The target is the phage-related protein, tail component, from Mannheimia haemolytica.

Target sequence: MITVKFYGHLRKFGTDFRLEVKDTAEAIRALCSQLTGLRETLRDGIYKVRIGKQYLDASALEKGLFYCLKKGQTIHFTLLSKGRKAGVFSKLC

Starting nanobody, numbered sequentially along the chain: QVQLQESGGGLVQPGGSLRLSCAASGTDFSKLAMGWYRQAPGKERELVASISSSGITIYAESVEGRFTISRDNVKNTLYLQMNSLKPEDTAMYYCRDMNTNSWGQGTQVTVSS

The predicted pose of the binder on its target:
């Protein structure tokens, strides 16, 4: 069981979610498929992703989404800037 | 068009349990992502729990460990087992087909000492 926390305007979808997933990519796909409008919202911004105390910077984000999660880890999503960016989140959803 | 019918709501004391059911008809239930939402007076509907067609579950943190979402694709029924109920769980509970955005009529859950 892992936790996903949404910050800022993402909180309209909920603030804290509990999921049984193996990696961050699976968490994003599950959330996008089950939270109406989330796919579009993630597409329309650039987000900072943190797992525990480890930030996934832009260069490491694509690989870091597939790292195995440990039980009890928390994935944090925070908006860095608005603007559409075709990329990793669009492919996952 | 999917039709959703909730049941199982009621009045219960804090610490009690209820099991909600949502019967689905009019579509292939096994292909749907399904969810339970709740709305307390003066608040917006909020996600309580959801389950994908493949069985991946999502819980609001406030209910994790107390509530269990499940589905029975033979009976075309979605369930919410609610244990350790608190007054803050008092709300109208809605079943939702997340693919078509269809809602049931709701079933009231009231937790009061």
């Amino acid at each position: 069981m892992i936790t996903v926390k949404f910050y800022g305007h993402l909180r309209k979808f909920g603030t804290d979610f509990r999921l049984e997933v193996k990696d961050t990519a699976e968490a994003i796909r599950a959330l996008c498929s089950q939270l109406t409008g989330l796919r579009e919202t993630l597409r329309d911004g650039i987000y900072k992703v943190r797992i525990g105390k480890q930030y996934l910077d832009a260069s490491a984000l694509e690989k870091g989404l597939f790292y195995c999660l440990k039980k009890g880890q928390t994935i944090h999503f925070t908006l860095l800037s608005k603007g559409r960016k075709a990329g990793v989140f669009s492919k996952l959803c | 068009q999917v039709q959703l019918q909730e049941s199982g709501g009621g009045l219960v004391q804090p610490g009690g349990s209820l099991r909600l059911s949502c019967a689905a008809s009019g579509t292939d239930f096994s292909k749907l992502a399904m969810g339970w939402y709740r709305q307390a007076p003066g608040k917006e509907r909020e996600l309580v729990a959801s389950i994908s067609s493949s069985g991946i579950t999502i819980y609001a943190e406030s209910v994790e460990g107390r509530f269990t979402i499940s589905r029975d694709n033979v009976k075309n029924t979605l369930y919410l087992q609610m244990n350790s109920l608190k007054p803050e769980d008092t709300a109208m509970y809605y079943c939702r087909d997340m693919n078509t955005n269809s809602w049931g009529q709701g079933t009231q859950v009231t937790v009061s000492s």

All structures and binding outcomes here are a computer model's predictions, not measurements.

Q: In the starting binder, Arg96 of CDR3 hydrogen-bonds to Thr36, in a loop of the target. What does R96K do?

A: It comes out ahead in the prediction and becomes the working design. Lys96 only grazes Thr36, but elsewhere the binder's Ser52 gains a backbone hydrogen bond to target Gln34, and its Met98 settles against target Leu35. The slimmer lysine may let these neighbours sit closer while preserving the positive charge.

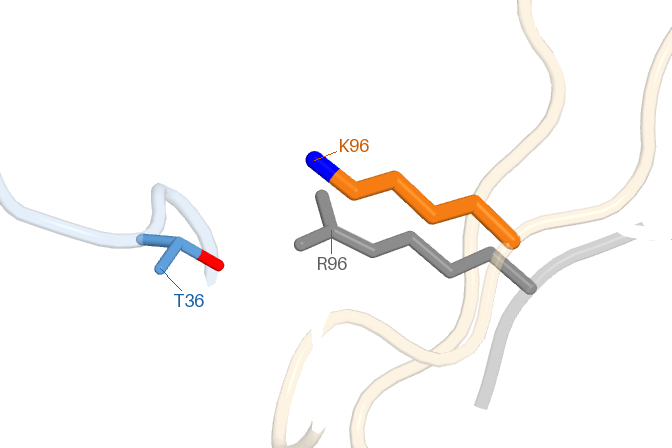
R96K beside target Thr36, with the old side chain gray, the new one orange and the target blue. In every panel, a dashed line is a polar contact in that particular model; the description keeps to bonds found in a majority of the models.

Q: The binder's Ser50, in CDR2, lies against the target's helical Gln34 and hydrogen-bonds to it. How does S50A fare?

A: The prediction puts it far behind the working design, and the model cannot place the binder reliably. Alanine is serine without the hydroxyl, so that group's hydrogen bond is probably an important anchor.

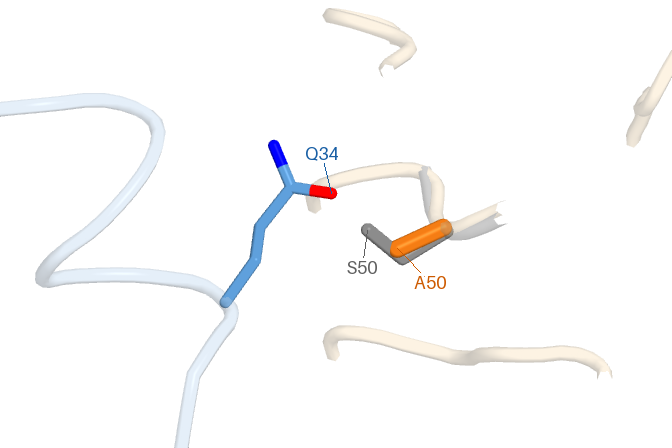
S50A near target Gln34, overlaid on the earlier pose.

Q: Ile56, also in CDR2, hydrogen-bonds to target Gln34 through its backbone. What follows from I56L?

A: The two come out about level, and Ile56 stays. Leu56 keeps the backbone bond and also rests against target Glu26 and Ala30. These added contacts apparently contribute little overall.

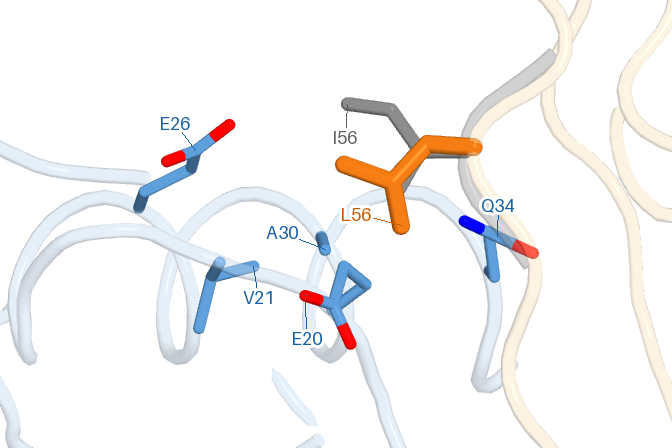
I56L with target Glu26, Ala30 and Gln34.

Q: What if S50Y puts a tyrosine where the binder's Ser50 touches and hydrogen-bonds to target Gln34?

A: The variant falls far behind, with no dependable predicted arrangement. Tyrosine has a hydroxyl too, but carries it at the end of a large ring, which probably overshoots Gln34 and crowds the target's helix.

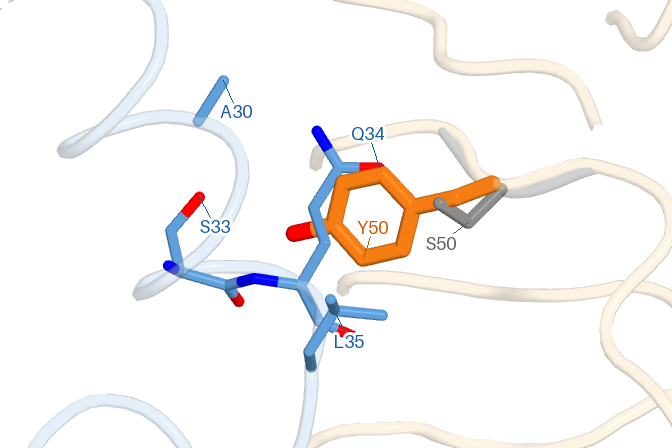
S50Y overlaid on the earlier pose, with target Ala30, Ser33, Gln34 and Leu35.

Q: This trial combines S54D, I56V and Y59F in CDR2 with T100S in CDR3. Ser54 and Thr100 have no lasting target contact, while the backbones of Ile56 and Tyr59 bond to target Gln34 and Arg18 respectively. What is the result?

A: The combination comes out ahead, and all four replacements enter the working design. Val56 and Phe59 preserve the backbone bonds, Asp54 finds no steady partner, and Ser100 just brushes target Thr36. Such similar contacts do not explain the gain, and no single replacement can take the credit.

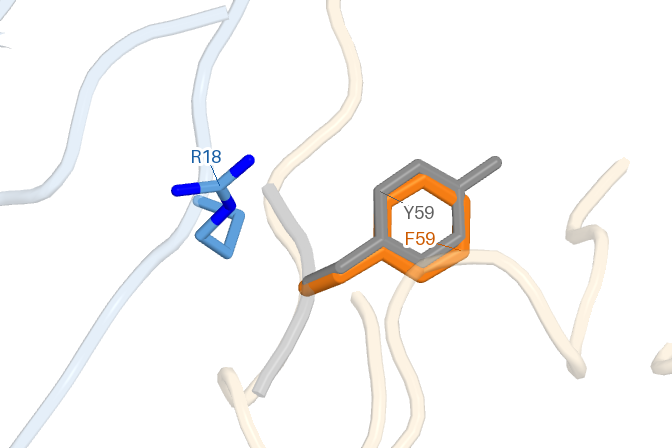
Y59F beside target Arg18.

Q: In CDR2, Ser50, Ile51 and Ser52 all hydrogen-bond to target Gln34, and Ile58 nestles among target Phe17, Leu19, Ala30, Leu31 and Gln34. How do S50L, I51N, S52Q and I58S perform together?

A: They land far behind the working design, and the model settles on no clear complex. Losing the Ser50 hydroxyl and the hydrophobic bulk of Ile58 are both plausible causes, though this trial cannot separate the replacements.

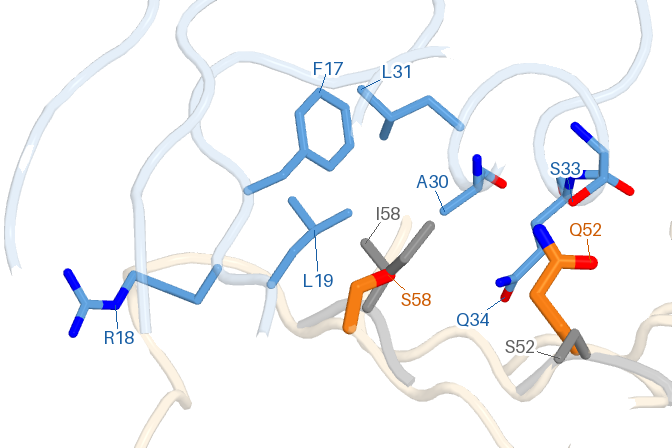
I58S and S52Q overlaid on the earlier pose, with target Phe17, Leu19, Leu31 and Gln34.

Q: Consider S50R, V56T, T57K and F59Y, all in CDR2. Ser50 and Val56 bond to target Gln34, Thr57 skims target Arg18 and Leu19, and Phe59 pairs its backbone with that of Arg18. Where does this set come out?

A: Far behind, without a trustworthy pose. Tyr59 is accommodated in earlier designs, so suspicion falls more on the long, charged arginine at position 50, although the other replacements may contribute.

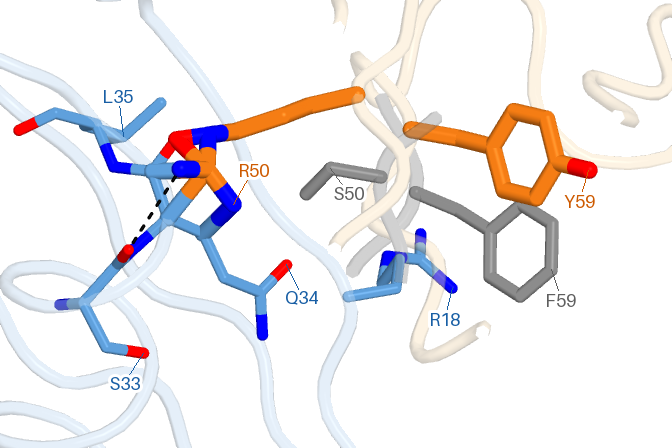
F59Y and S50R with target Arg18, Ser33, Gln34 and Leu35.

Q: The binder's Phe59 meets target Arg18 through a hydrogen bond between their backbones. What happens with F59E alone?

A: It trails the working design by a wide margin. Glu59 retains the backbone bond and forms no salt bridge with Arg18, so the contacts leave the loss unexplained. Perhaps the ring supports the binder's local structure, or another negative charge is unwelcome near its Glu61 and Glu64.

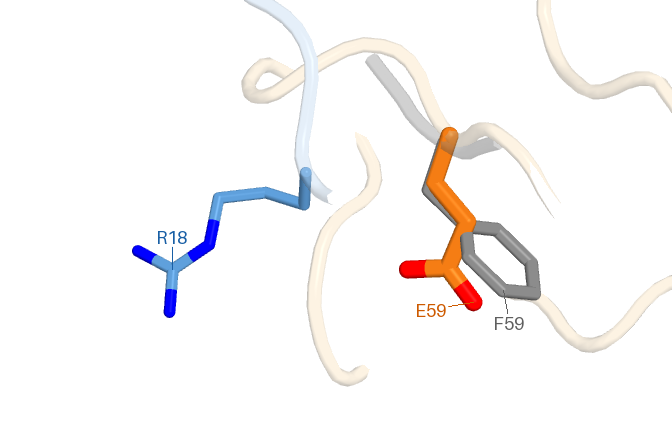
F59E beside target Arg18.

Q: Ala33 in CDR1 leans on target Gln34, Ile58 covers the hydrophobic patch around target Phe17 and Leu31, Phe59 bonds to the target's Arg18 backbone, and Ser100 grazes target Thr36. What do A33G, I58L, F59I and S100I do?

A: Together they come out far behind, and the binder's placement is uncertain. Leucine keeps the hydrophobicity of Ile58 but branches differently, so shape may matter there. Losing the Phe59 ring or the Ala33 methyl could equally be responsible.

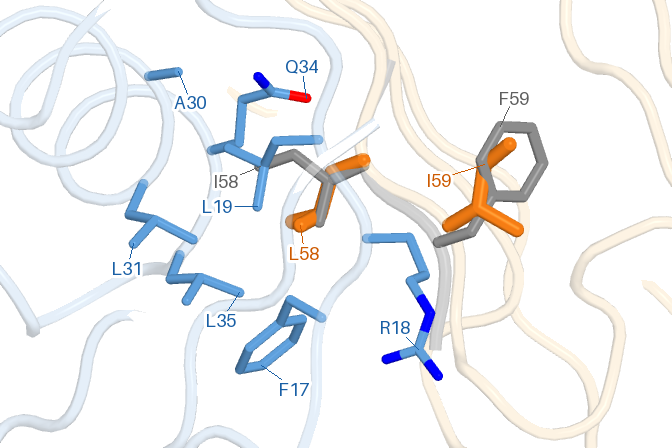
I58L and F59I with target Phe17, Arg18, Leu19, Leu31 and Gln34.

Q: Ser100 in CDR3 makes only glancing contact with target Thr36. How does S100F compare?

A: The prediction is essentially unchanged, and the working design keeps serine. Phe100 has no consistent contact with the target, which suggests that this position lies at the rim, where a ring fits but has little to do.

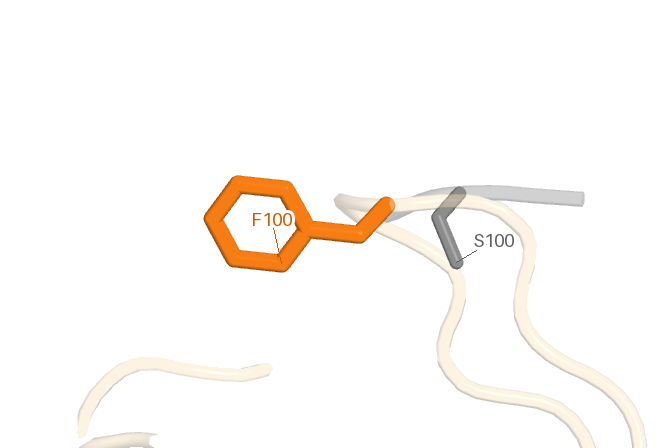
S100F, with no target residue near enough to draw.

Q: The binder's Ser50, Ile51 and Ser52 hydrogen-bond to target Gln34, and its Phe59 to the backbone of target Arg18. What comes of S50N, I51V, S52A and F59Y?

A: This variant drops far behind, with no convincing docked position. The replacements look mild, but even polar asparagine may be unable to reproduce the short reach of Ser50. That reading fits the other variants at position 50, though it is not isolated here.

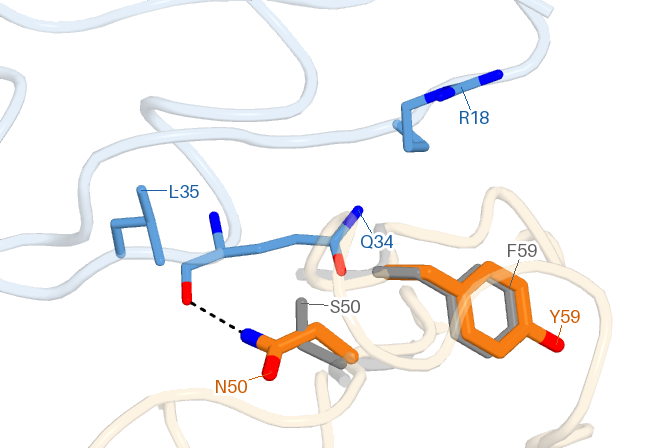
F59Y and S50N with target Arg18, Gln34 and Leu35.

Q: The binder's Ile58 spans Phe17 and Leu19 on the target's strand and Ala30, Leu31 and Gln34 on its helix. What does I58S do by itself?

A: It leaves the variant far behind the working design, and no reliable complex emerges. A small polar serine presumably cannot cover this largely hydrophobic surface. Changing this one position is enough for a large predicted loss.

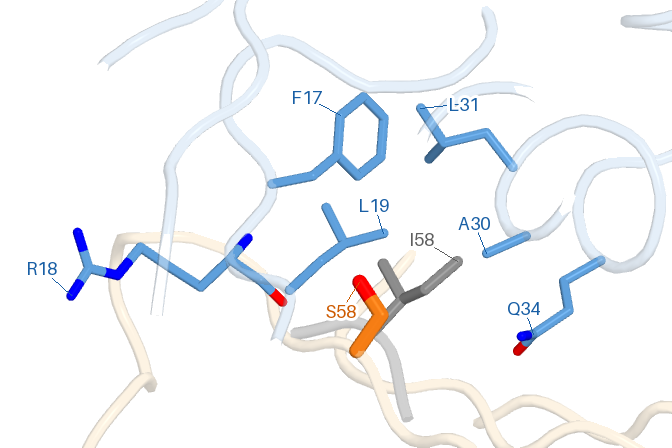
I58S overlaid on the earlier pose, with target Phe17, Leu19, Ala30, Leu31 and Gln34.

Q: Ser52 in CDR2 presses against target Gln34 and bonds to it through the backbone. How does S52G fare?

A: It comes out ahead in the prediction, so Gly52 joins the working design. Glycine retains only faint contact with Gln34, so the contacts alone do not account for the improvement. Removing the side chain may relieve crowding or allow the loop a more comfortable backbone shape.

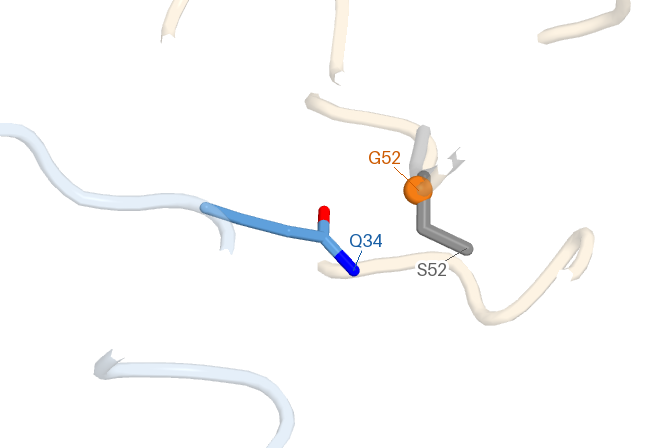
S52G beside target Gln34.

Q: Ile58 occupies the target's hydrophobic patch. In CDR3, Lys96 now hydrogen-bonds to target Thr36, Met98 bonds to it through the backbone while lying on target Gln34 and Leu35, and Asn101 brushes Thr36. What about I58G, K96R, M98Q and N101Y?

A: The set finishes far behind, and the binder is modelled in a different pose. Gly58 merely skims target Arg11 and Thr15, Gln98 hydrogen-bonds to Thr15, and Arg96 and Tyr101 have no steady partners. Removing the hydrophobic side chains at 58 and 98 together probably releases the original site.

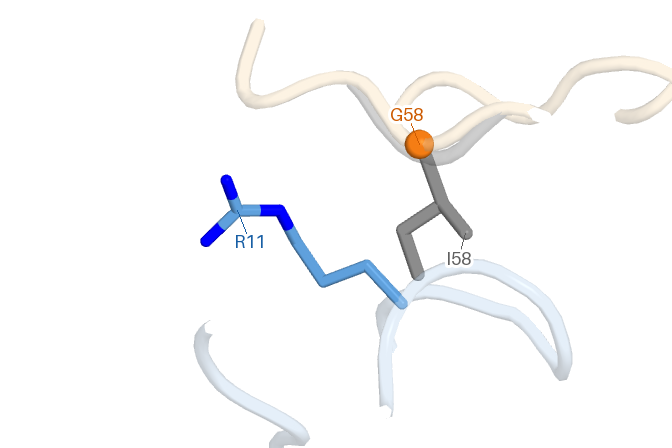
I58G near target Arg11, with the earlier binder superposed on the variant.

Q: The binder's Ala33 and, lightly, Gly52 touch target Gln34, its Met98 contacts target Gln34 through Thr36, and its Asn101 grazes Thr36. Where do A33P, G52E, M98V and N101F lead?

A: To a variant far behind the working design, which the model cannot dock with any certainty. Proline may distort the backbone, glutamate may crowd Gln34, and valine lacks methionine's reach. Their individual shares are unknown.

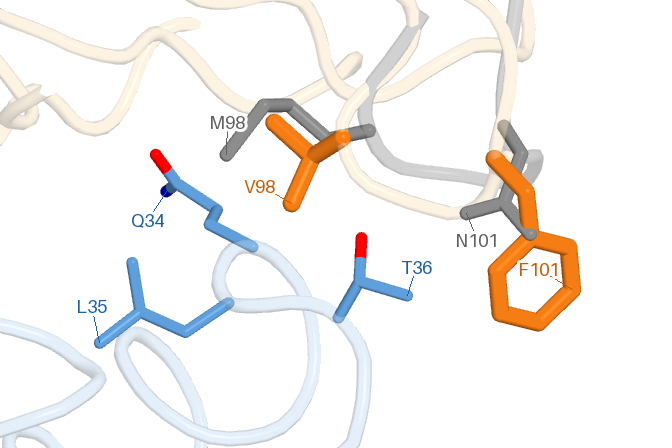
M98V and N101F overlaid on the earlier pose, with target Gln34, Leu35 and Thr36.

Q: The binder's Phe59 pairs backbone to backbone with target Arg18. What is the effect of F59W?

A: It comes out behind, so Phe59 stays. Trp59 keeps the backbone bond and adds packing against target Met1 and Arg18, which does not explain a loss. Since glutamate costs more, this position may prefer an aromatic ring, with tryptophan somewhat too large.

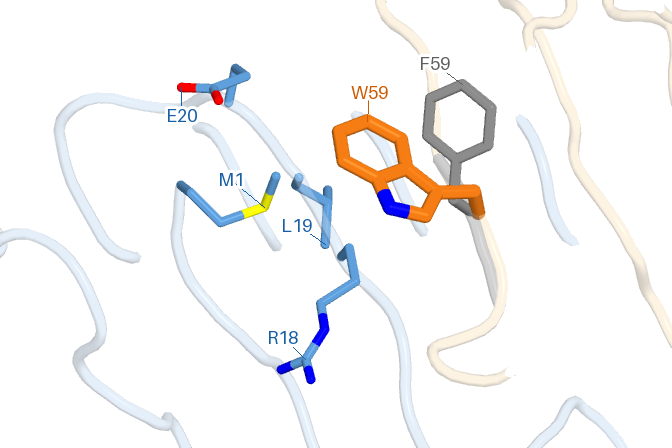
F59W with target Met1, Arg18, Leu19 and Glu20.

Q: With Gly52 now nearby, the binder's Ser50 still touches and hydrogen-bonds to target Gln34. How does S50A fare in this setting?

A: Once again it is far behind, with no well-defined pose. The intervening replacements apparently do nothing to make the serine hydroxyl dispensable.

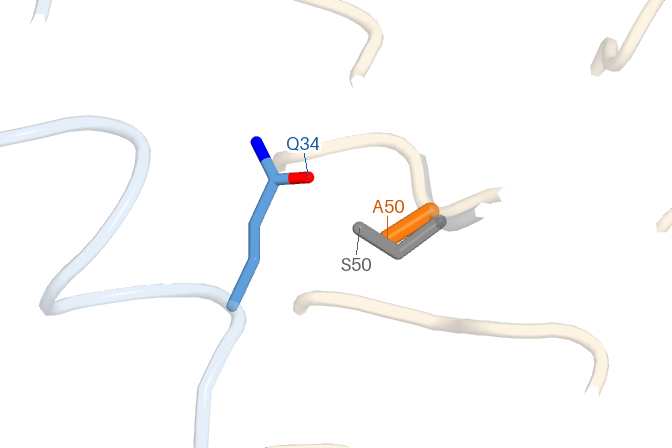
S50A beside target Gln34.

Q: The binder's Ile58 sits against target Phe17, Leu19, Ala30, Leu31 and Gln34. What happens with I58T, which keeps a beta-branched side chain?

A: The prediction places it far behind the working design and offers no secure binding geometry. Branching alone seems insufficient: threonine is smaller and more polar, and probably leaves the patch poorly covered, as serine does.

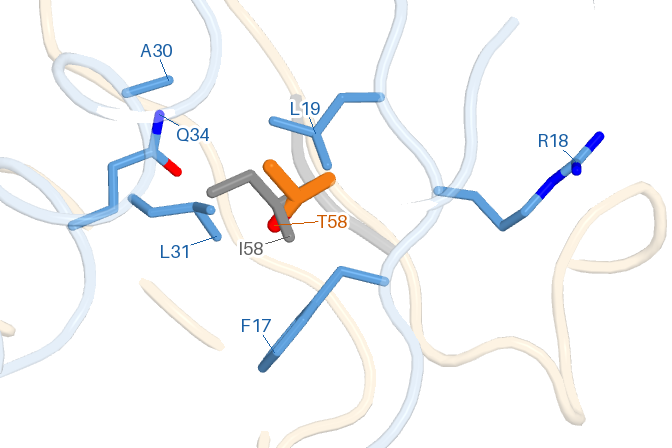
I58T overlaid on the earlier pose, with target Phe17, Leu19, Ala30, Leu31 and Gln34.

The best design overall carries S52G, S54D, I56V, Y59F, R96K and T100S. It comes out far ahead of the starting nanobody in the prediction, and its interface is modelled with moderate confidence.

Final sequence: QVQLQESGGGLVQPGGSLRLSCAASGTDFSKLAMGWYRQAPGKERELVASIGSDGVTIFAESVEGRFTISRDNVKNTLYLQMNSLKPEDTAMYYCKDMNSNSWGQGTQVTVSS

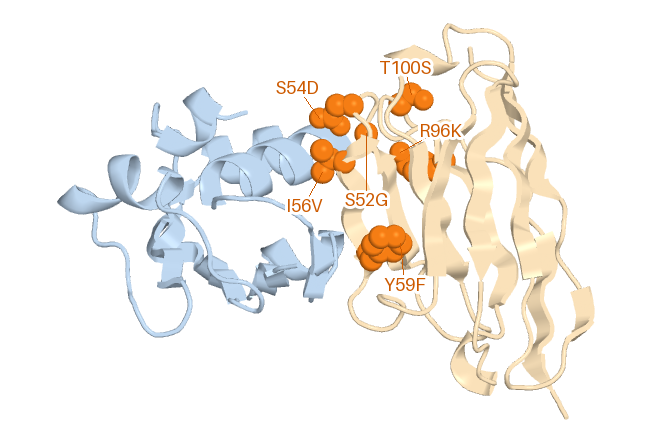
The whole final complex, with the target pale blue, the binder pale orange and side chains that differ from the start as orange spheres.

Against this target, the predictions favor an interface built around CDR2. Binder position 50 needs serine's small side chain and hydroxyl to meet target Gln34, which is also held by the backbones of binder Ile51 and Val56 and flanked by binder Ala33 and Met98. Position 58 needs a hydrophobic side chain between the target's strand and helix, and isoleucine is the only one seen to serve. At 59, the backbone pairs with target Arg18, and phenylalanine or tyrosine suits the side chain.

Around this core, the predictions prefer glycine to serine at 52, and lysine to arginine at 96, facing target Thr36. The framework contributes contacts that no trial tests: Leu47 on target Phe17, Glu61 backbone-bonded to target Asp16, and Glu64 in a salt bridge with target Arg18. Positions 56 and 100 tolerate some variation. The changes to avoid are removing the hydroxyl or adding bulk at 50, putting small or polar residues at 58, and placing glutamate or tryptophan at 59.